# Side-chain replacements in a minibinder for a MarR family regulator

The surface covered by this binder was mostly helical, a patch of small and nonpolar side chains set among charged ones, with strand residues alongside. It belonged to a MarR family transcriptional regulator from Pseudomonadota.

Our target sequence: MTTQNEKTELLQLADFLPYRLATLANRISYAIAEAYSSRFHLTIPAWRVMAVLGLEDNLTAADLVSRTAMDKVAISRAVSSLLDMECIHRELDEDDRRRALLTLTPKGRDIYQRIIPLARCYEQDLLNQLSDEEQQALKQITNKLQKRVNQWERNNVNPATLNKE

Our starting design, a 68-residue minibinder: RRVRYSDFPDEEEFRRWFERAARSRDRGARRQAFNAFYDFLGLEPDAFEDDLEGLPDSYFDEAARVLR

Backbone model:
């Protein structure tokens, strides 16, 4: 049901899910960054790049853009910072010399491992505010929403094609 | 007609060109430096080219440190 008098023609951000999720995620990221930023000289984008590379070796910068959902300039600056700090290594792909592959160095891997428990501490405190049922529901809800958003991207969905079904 | 990292015989030649282009008063030269550094990283510039005029000198300084 979407019959609505566009109430004052305003988007009420407190009730707008994308805004609520974005602001919550940003505040969590800032809190976690307080634990690592000055100590390891890492920005939030740089930590996100390291976190992705901690799971998967040999990714291109374009892969990082896709995996982090961050804009290219932010990824470019994060990659540059990590290369300069020698936390990641750049090497051309033997199978396709146009592909630059990025991996964590031993230094980068060490820093990654030292930040993980700090990040998990904040996550655990948030989850402790939730019952087991709420934690399970949150996982299911976020999975469903993510799956639908992935479909938007695959199908090049736009407003003209939404809501016709 | 984009300047590409592969247009240079080695990283040293690219670095020297990049530093001159990045410090140029010509905004066209600075755009070429940005695009070529994206190429060096394996990124393609896109519709965000409008934001290139606002890129701070620190971006180019960071890139230059990566190149040496």
């Amino acid at each position: 049901m979407t019959t609505q008098n566009e109430k004052t023609e305003l988007l009420q951000l407190a009730d707008f899910l994308p805004y609520r999720l974005a602001t919550l995620a940003n505040r969590i990221s800032y809190a976690i960054a307080e634990a690592y930023s000055s100590r390891f000289h890492l920005t939030i984008p740089a930590w996100r790049v390291m976190a992705v590379l901690g799971l998967e070796d040999n990714l291109t910068a374009a892969d990082l853009v896709s995996r982090t959902a961050m804009d290219k300039v932010a990824i470019s600056r994060a990659v540059s910072s990590l290369l300069d700090m020698e936390c990641i290594h750049r090497e051309l792909d033997e199978d396709d010399r146009r592909r630059a592959l990025l991996t964590l160095t031993p230094k980068g891997r060490d820093i990654y491992q030292r930040i993980i428990p700090l990040a998990r501490c904040y996550e655990q405190d948030l989850l402790n505010q939730l019952s087991d049922e709420e934690q399970q529901a949150l996982k299911q809800i976020t999975n469903k929403l993510q799956k639908r958003v992935n479909q938007w991207e695959r199908n090049n969905v736009n407003p003209a094609t939404l809501n016709k079904e | 007609r984009r300047v590409r990292y592969s247009d240079f015989p080695d990283e040293e030649e690219f670095r020297r060109w990049f530093e001159r282009a990045a410090r140029s008063r010509d905004r066209g030269a600075r755009r070429q430096a940005f695009n070529a550094f994206y190429d060096f990283l394996g990124l393609e510039p896109d519709a965000f080219e409008d934001d290139l005029e606002g890129l701070p000198d620190s971006y180019f300084d960071e890139a230059a440190r990566v190149l040496r």

Every structure and every verdict on binding here came from a computed prediction, and none from a measurement.

At the start, the binder's second helix and the following loop lay against the target's Ala61, Lys72, Val73, Ser76 and Arg90. Its third helix ran along the target from Ser76 to Asp84, and its first helix reached Arg90. Each variant made one replacement in the best design so far.

1. We began with L41R, in the binder's second helix, where Leu41 rested against the target's Ser76. This variant seemed, in the prediction, to bind far less strongly than the starting design, so leucine stayed. The model found no reliable placement, perhaps because a long, charged side chain could not fit where leucine had.

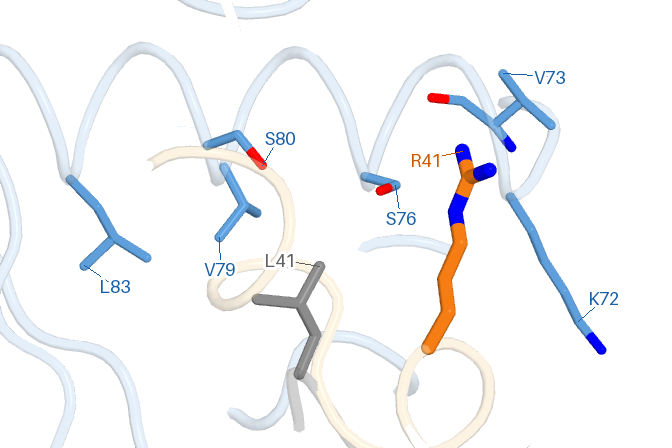
L41R laid onto the earlier design's pose, with the old side chain gray, the new one orange, and target residues including Ser76, Val79 and Ser80 blue. Only one of the repeated predictions is pictured each time, with dashes for its possible hydrogen bonds; the text follows the consensus of the predictions, so the two can differ.

2. E11Q changed the first helix, where the binder's Glu11 formed a salt bridge with the target's Arg90. The model expected binding to rise, and the replacement was carried forward. Gln11 only grazed Arg90, while the binder's Pro56 gained contact with the target's Arg77. The salt bridge was apparently dispensable, though the contacts did not clearly explain the gain.

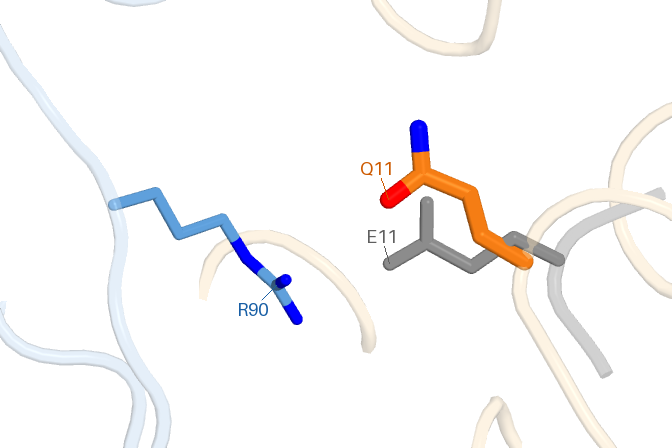
E11Q beside the target's Arg90.

3. L55V shortened the binder's Leu55, a loop residue lying on the target's Val73. Predicted affinity came out behind the best design so far. Valine made no lasting target contact, probably for lack of reach.

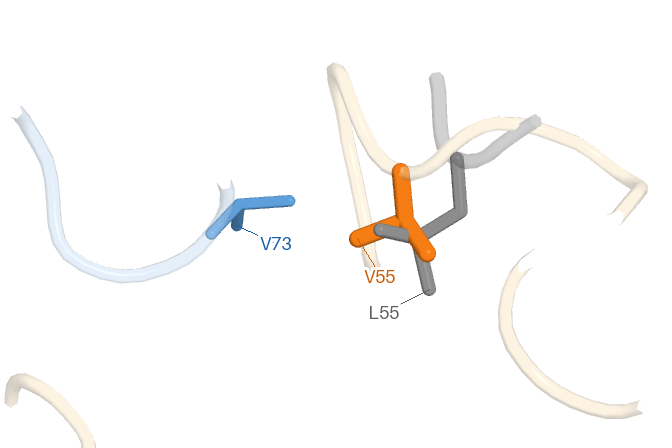
L55V with the target's Val73.

4. L43F put an aromatic ring in the loop, where the binder's Leu43 touched the target's Ala61 and Ser76. Modelled binding appeared much weaker than for the best design so far. No dependable pose emerged, suggesting that the ring was too bulky for the space.

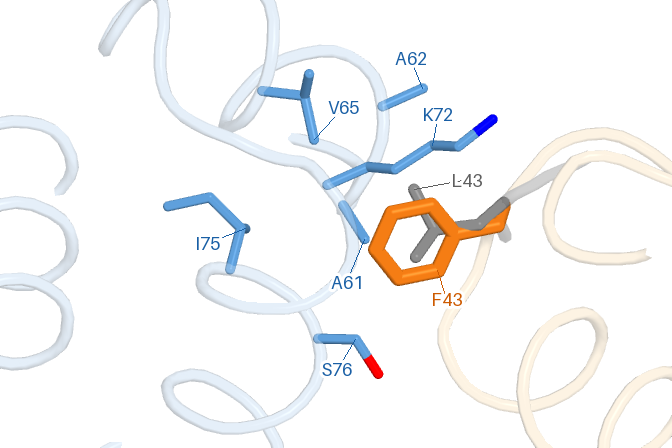
L43F among target residues including Ala61, Lys72 and Ser76.

5. P56W replaced the binder's loop residue Pro56, which leaned on the target's Arg77. The model expected binding to fall sharply. It could not place this variant with confidence; tryptophan's bulk may have disturbed the loop's approach.

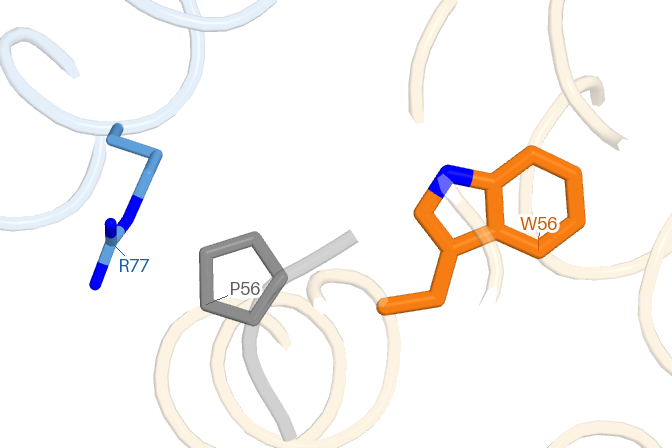
P56W laid onto the earlier design's pose, near the target's Arg77.

6. E62L took us to the third helix, where the binder's Glu62 formed a salt bridge with the target's Arg77. Computed affinity came out far behind. There was no trustworthy pose, plausibly because leucine offered neither charge nor hydrogen bonds to a polar stretch of the target.

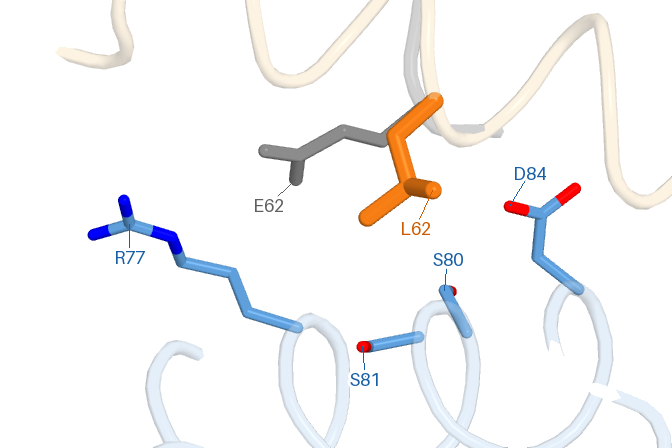
E62L with the target's Arg77, Ser80, Ser81 and Asp84.

7. Q11P returned to the binder's Gln11, which just brushed the target's Arg90. The variant was predicted to bind less strongly than the best design so far, so glutamine remained. Proline held no steady contact and, lacking a backbone amide hydrogen, may have unsettled the first helix.

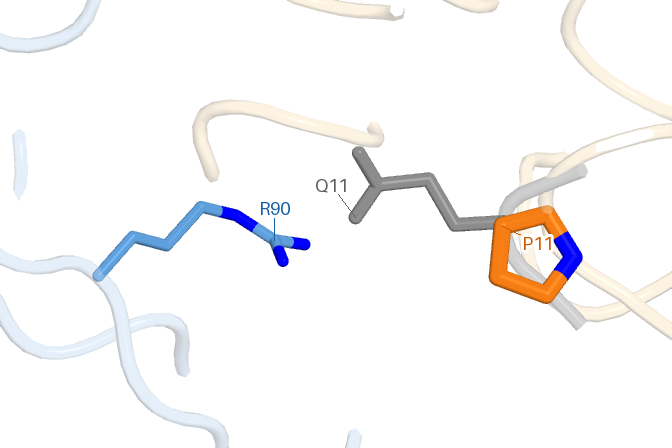
Q11P near the target's Arg90.

8. F37Y added a hydroxyl to the binder's Phe37, which skimmed the target's Ser76 and Ser80 from the second helix. The model expected binding to rise, and F37Y joined E11Q in the best design so far. Tyr37 made a hydrogen bond to Ser80, so the hydroxyl probably turned a marginal contact into a useful one.

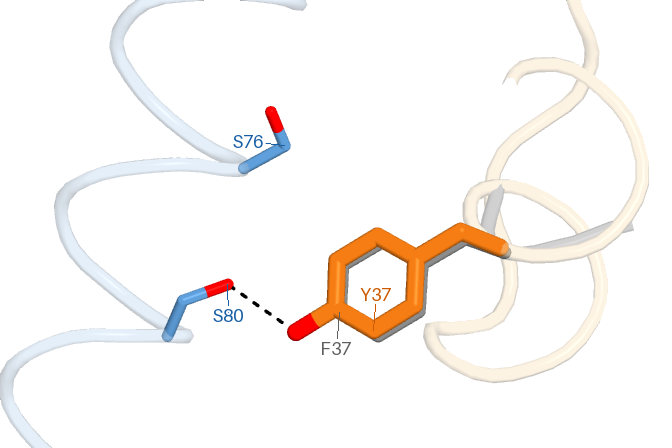
F37Y with the target's Ser76 and Ser80.

9. P56K put a positive charge where the binder's Pro56 met the target's Arg77. Predicted affinity came out behind. Lys56 found no stable partner, and the binder's Tyr38 and Leu55 lost their contacts, although its Tyr37 and Glu62 gained some with the target's Ser80. Repulsion from Arg77 may have shifted the binder.

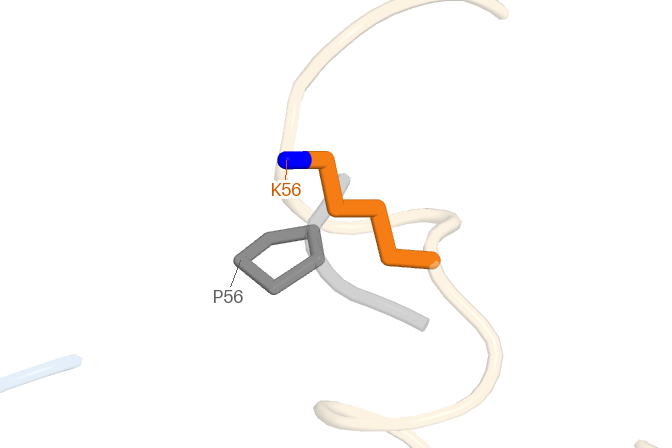
P56K with the old binder laid onto the new pose and no target residue near enough to draw.

10. E62Y exchanged the binder's Glu62, the salt-bridge partner of the target's Arg77, for tyrosine. In the model, this variant seemed to bind far less strongly than the best design so far. As with leucine, no reliable pose appeared, suggesting a preference for a flexible, acidic side chain here.

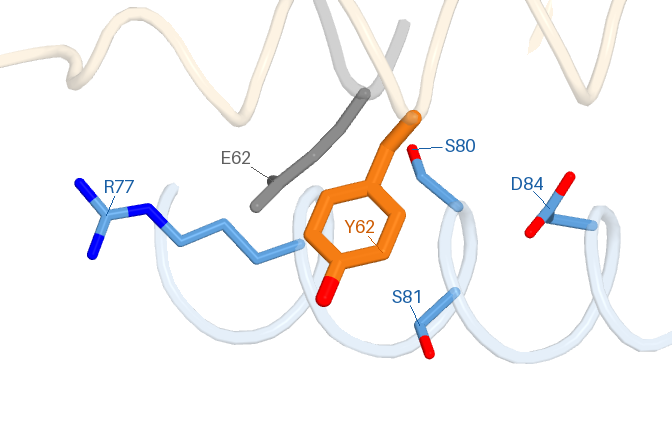
E62Y with the target's Arg77, Ser80, Ser81 and Asp84.

11. Y59E altered the third helix, where the binder's Tyr59 hydrogen-bonded to the target's Ser76 and lay against its Arg77. The model expected binding to fall steeply. Glu59 did form a salt bridge with Arg77, but the Ser76 bond vanished, and the binder's Tyr38 and Glu44 lost their hold around the target's Lys72. A charge pair and added contacts at the target's Ser80 apparently could not substitute for the tyrosine.

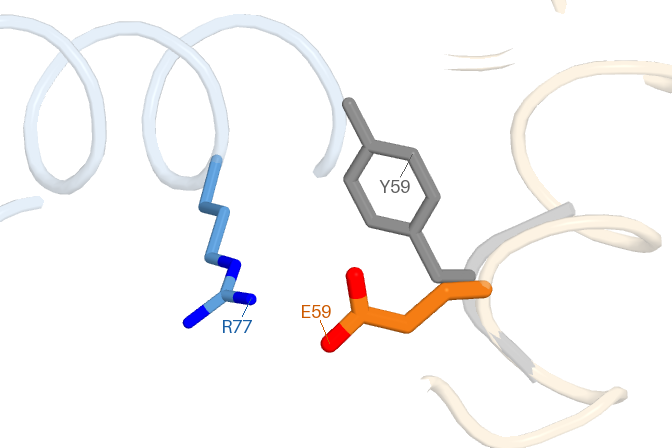
Y59E and the target's Arg77, with the old binder laid onto the new pose.

12. P56E placed a negative charge where the binder's Pro56 touched the target's Arg77. Predicted affinity came out about even, and proline stayed. Glu56 scarcely reached Arg77. The binder's Glu62 traded its salt bridge for packing against the target's Ser80 and Ser81, and the binder's Leu55 lost its contact. Proline itself thus seemed inessential, with bulk and positive charge the likelier problems at this position.

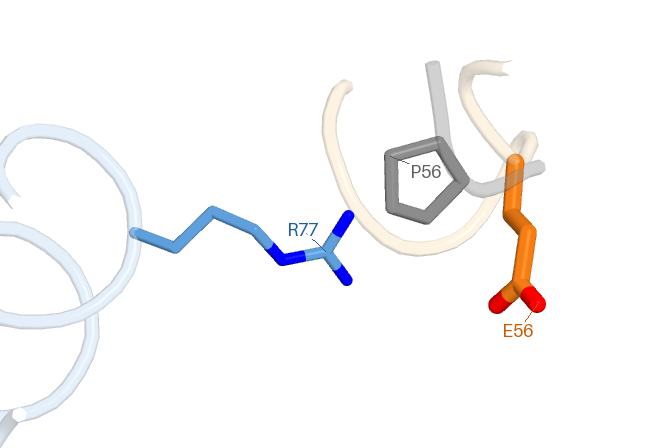
P56E beside the target's Arg77.

13. L43I moved the branch point of the binder's Leu43, which by then rested on the target's Ala61, Ala62 and Ser76. Modelled binding appeared weaker than for the best design so far. Ile43 touched the target's Ala61, Lys72, Ile75 and Ser76, and other contacts formed at its Ser80. However, the binder's Tyr38 lost its contacts, and its Asp46 lost a salt bridge to Lys72. Branching next to the backbone may have repositioned the loop.

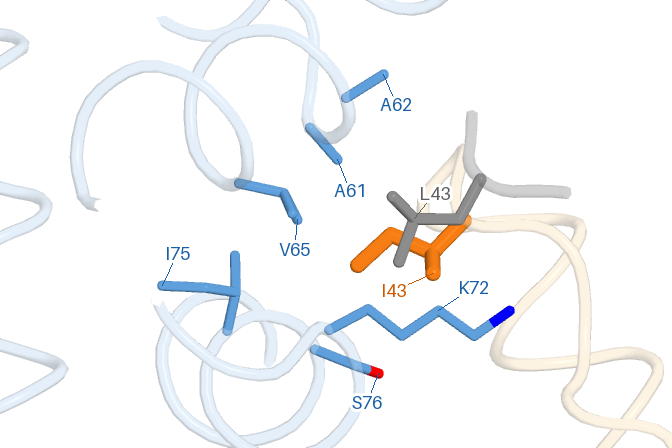
L43I among target residues including Ala61, Lys72, Ile75 and Ser76.

14. F34Y added a hydroxyl to the binder's Phe34, which grazed the target's Val73 from the second helix. The model expected binding to fall. Tyr34 still only grazed Val73, while the binder's Leu55, Pro56 and Ser58 lost contacts and others formed at the target's Ser80. With no hydrogen-bond partner on the target, this hydroxyl may simply have crowded its neighbours.

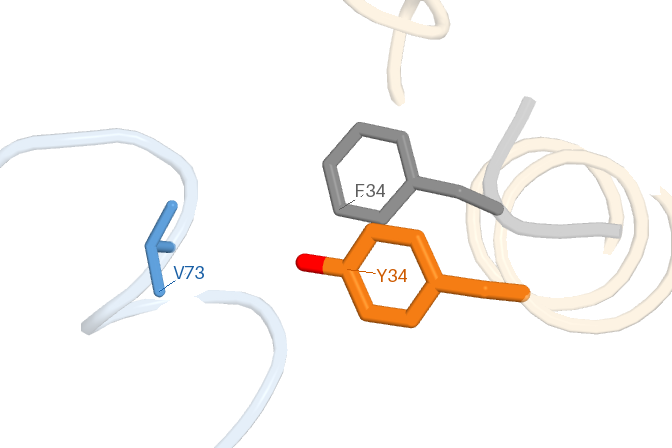
F34Y with the target's Val73.

15. V66A trimmed the binder's Val66, which sat against the target's Ser80 and Leu83 from the third helix. Computed affinity came out ahead, and V66A was kept along with E11Q and F37Y. Alanine retained both partners, and the binder's Tyr59 gained packing on the target's Val73 and Ser76. Meanwhile, the binder's Leu43 left Ser76, and its Pro56 left the target's Arg77. The smaller side chain probably let the helix settle more comfortably.

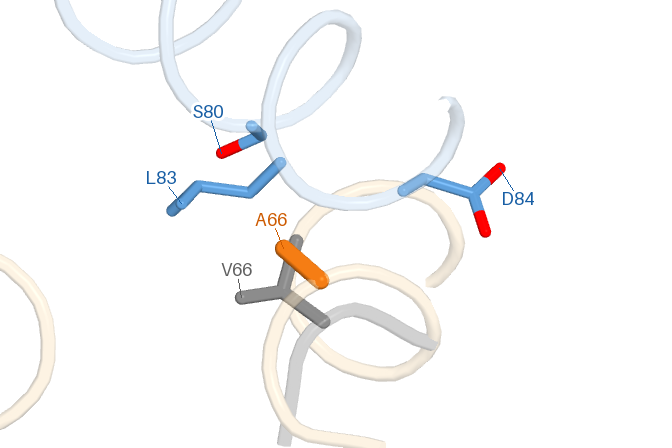
V66A with the target's Ser80, Leu83 and Asp84.

16. V3T changed the binder's Val3, a loop residue with no lasting target contact. The variant was predicted to bind about as strongly as the best design so far and was not kept. Threonine made no steady contact either, which likely explained the tie.

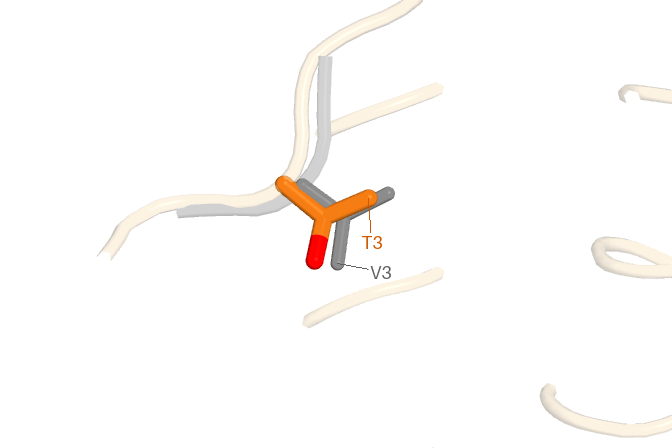
V3T, with no target residue close enough to draw.

17. A21L enlarged the binder's Ala21, a first-helix residue without a steady target partner. The model expected binding to hold, and alanine stayed. Leucine found no partner either, and the binder's Leu55 slipped off the target's Val73, apparently at little cost.

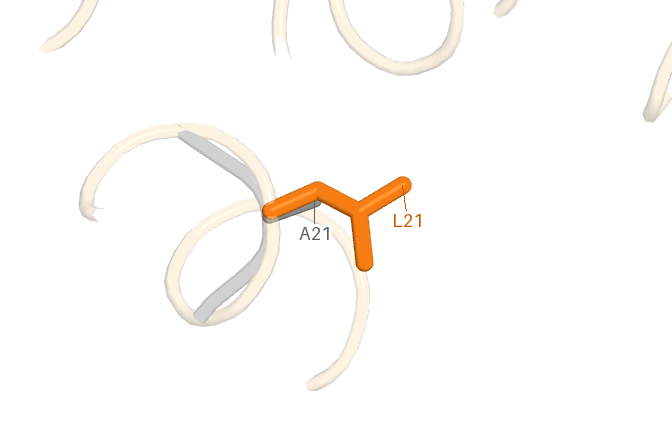
A21L, with no target residue within drawing range.

18. S6A removed the hydroxyl from the binder's Ser6, a loop residue that made no persistent target contact. Predicted affinity came out roughly even, so serine remained. Alanine was equally unengaged, suggesting that this position contributed little.

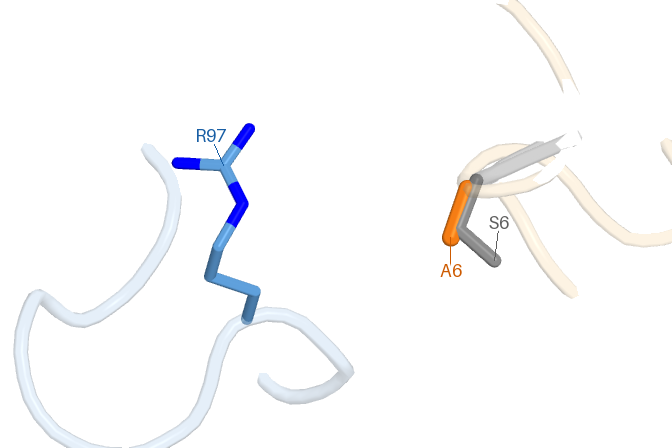
S6A with the target's Arg97.

The best design overall was therefore variant 15, carrying E11Q, F37Y and V66A. Its predicted binding was far better than that of the starting design, and its interface was modelled with confidence.

Our final sequence: RRVRYSDFPDQEEFRRWFERAARSRDRGARRQAFNAYYDFLGLEPDAFEDDLEGLPDSYFDEAARALR

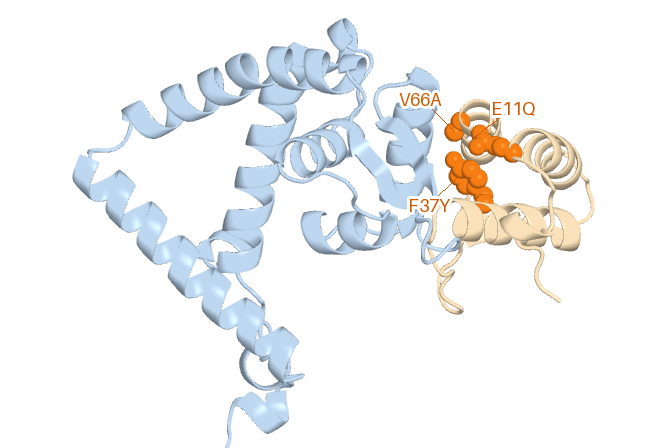
The whole final complex, with the target pale blue, the binder pale orange, and the side chains that differ from the start as orange spheres.

So what did this target want from a binder? Along the target helix running from Lys72 to Asp84, the predictions favored tyrosines whose hydroxyls had partners: the binder's Tyr37 for the target's Ser80, and its Tyr59 for Ser76. They favored leucine at binder positions 41, 43 and 55, glutamate at 62 facing the target's Arg77, and a small alanine at 66. At binder position 11, glutamine did better than glutamate or proline.

The binder's Tyr38, Glu44 and Asp46 held the target's Lys72, while its Phe40, Ser58 and Arg65 met the target's Arg90, Arg77 and Asp84, respectively. Those positions were never replaced, so their preferences remained untested, although predicted binding fell in each modelled complex that lost the Tyr38 contacts.

On the binder, the predictions argued against positive charge at 41 or 56, large rings at 43 or 56, and branching next to the backbone at 43 or 55. They also disfavored leucine or tyrosine at 62, glutamate at 59, and an added hydroxyl at 34. Overall, they favored side chains that fitted the surface and preserved the contacts around the target's Lys72, and a salt bridge alone was no guarantee of better predicted binding.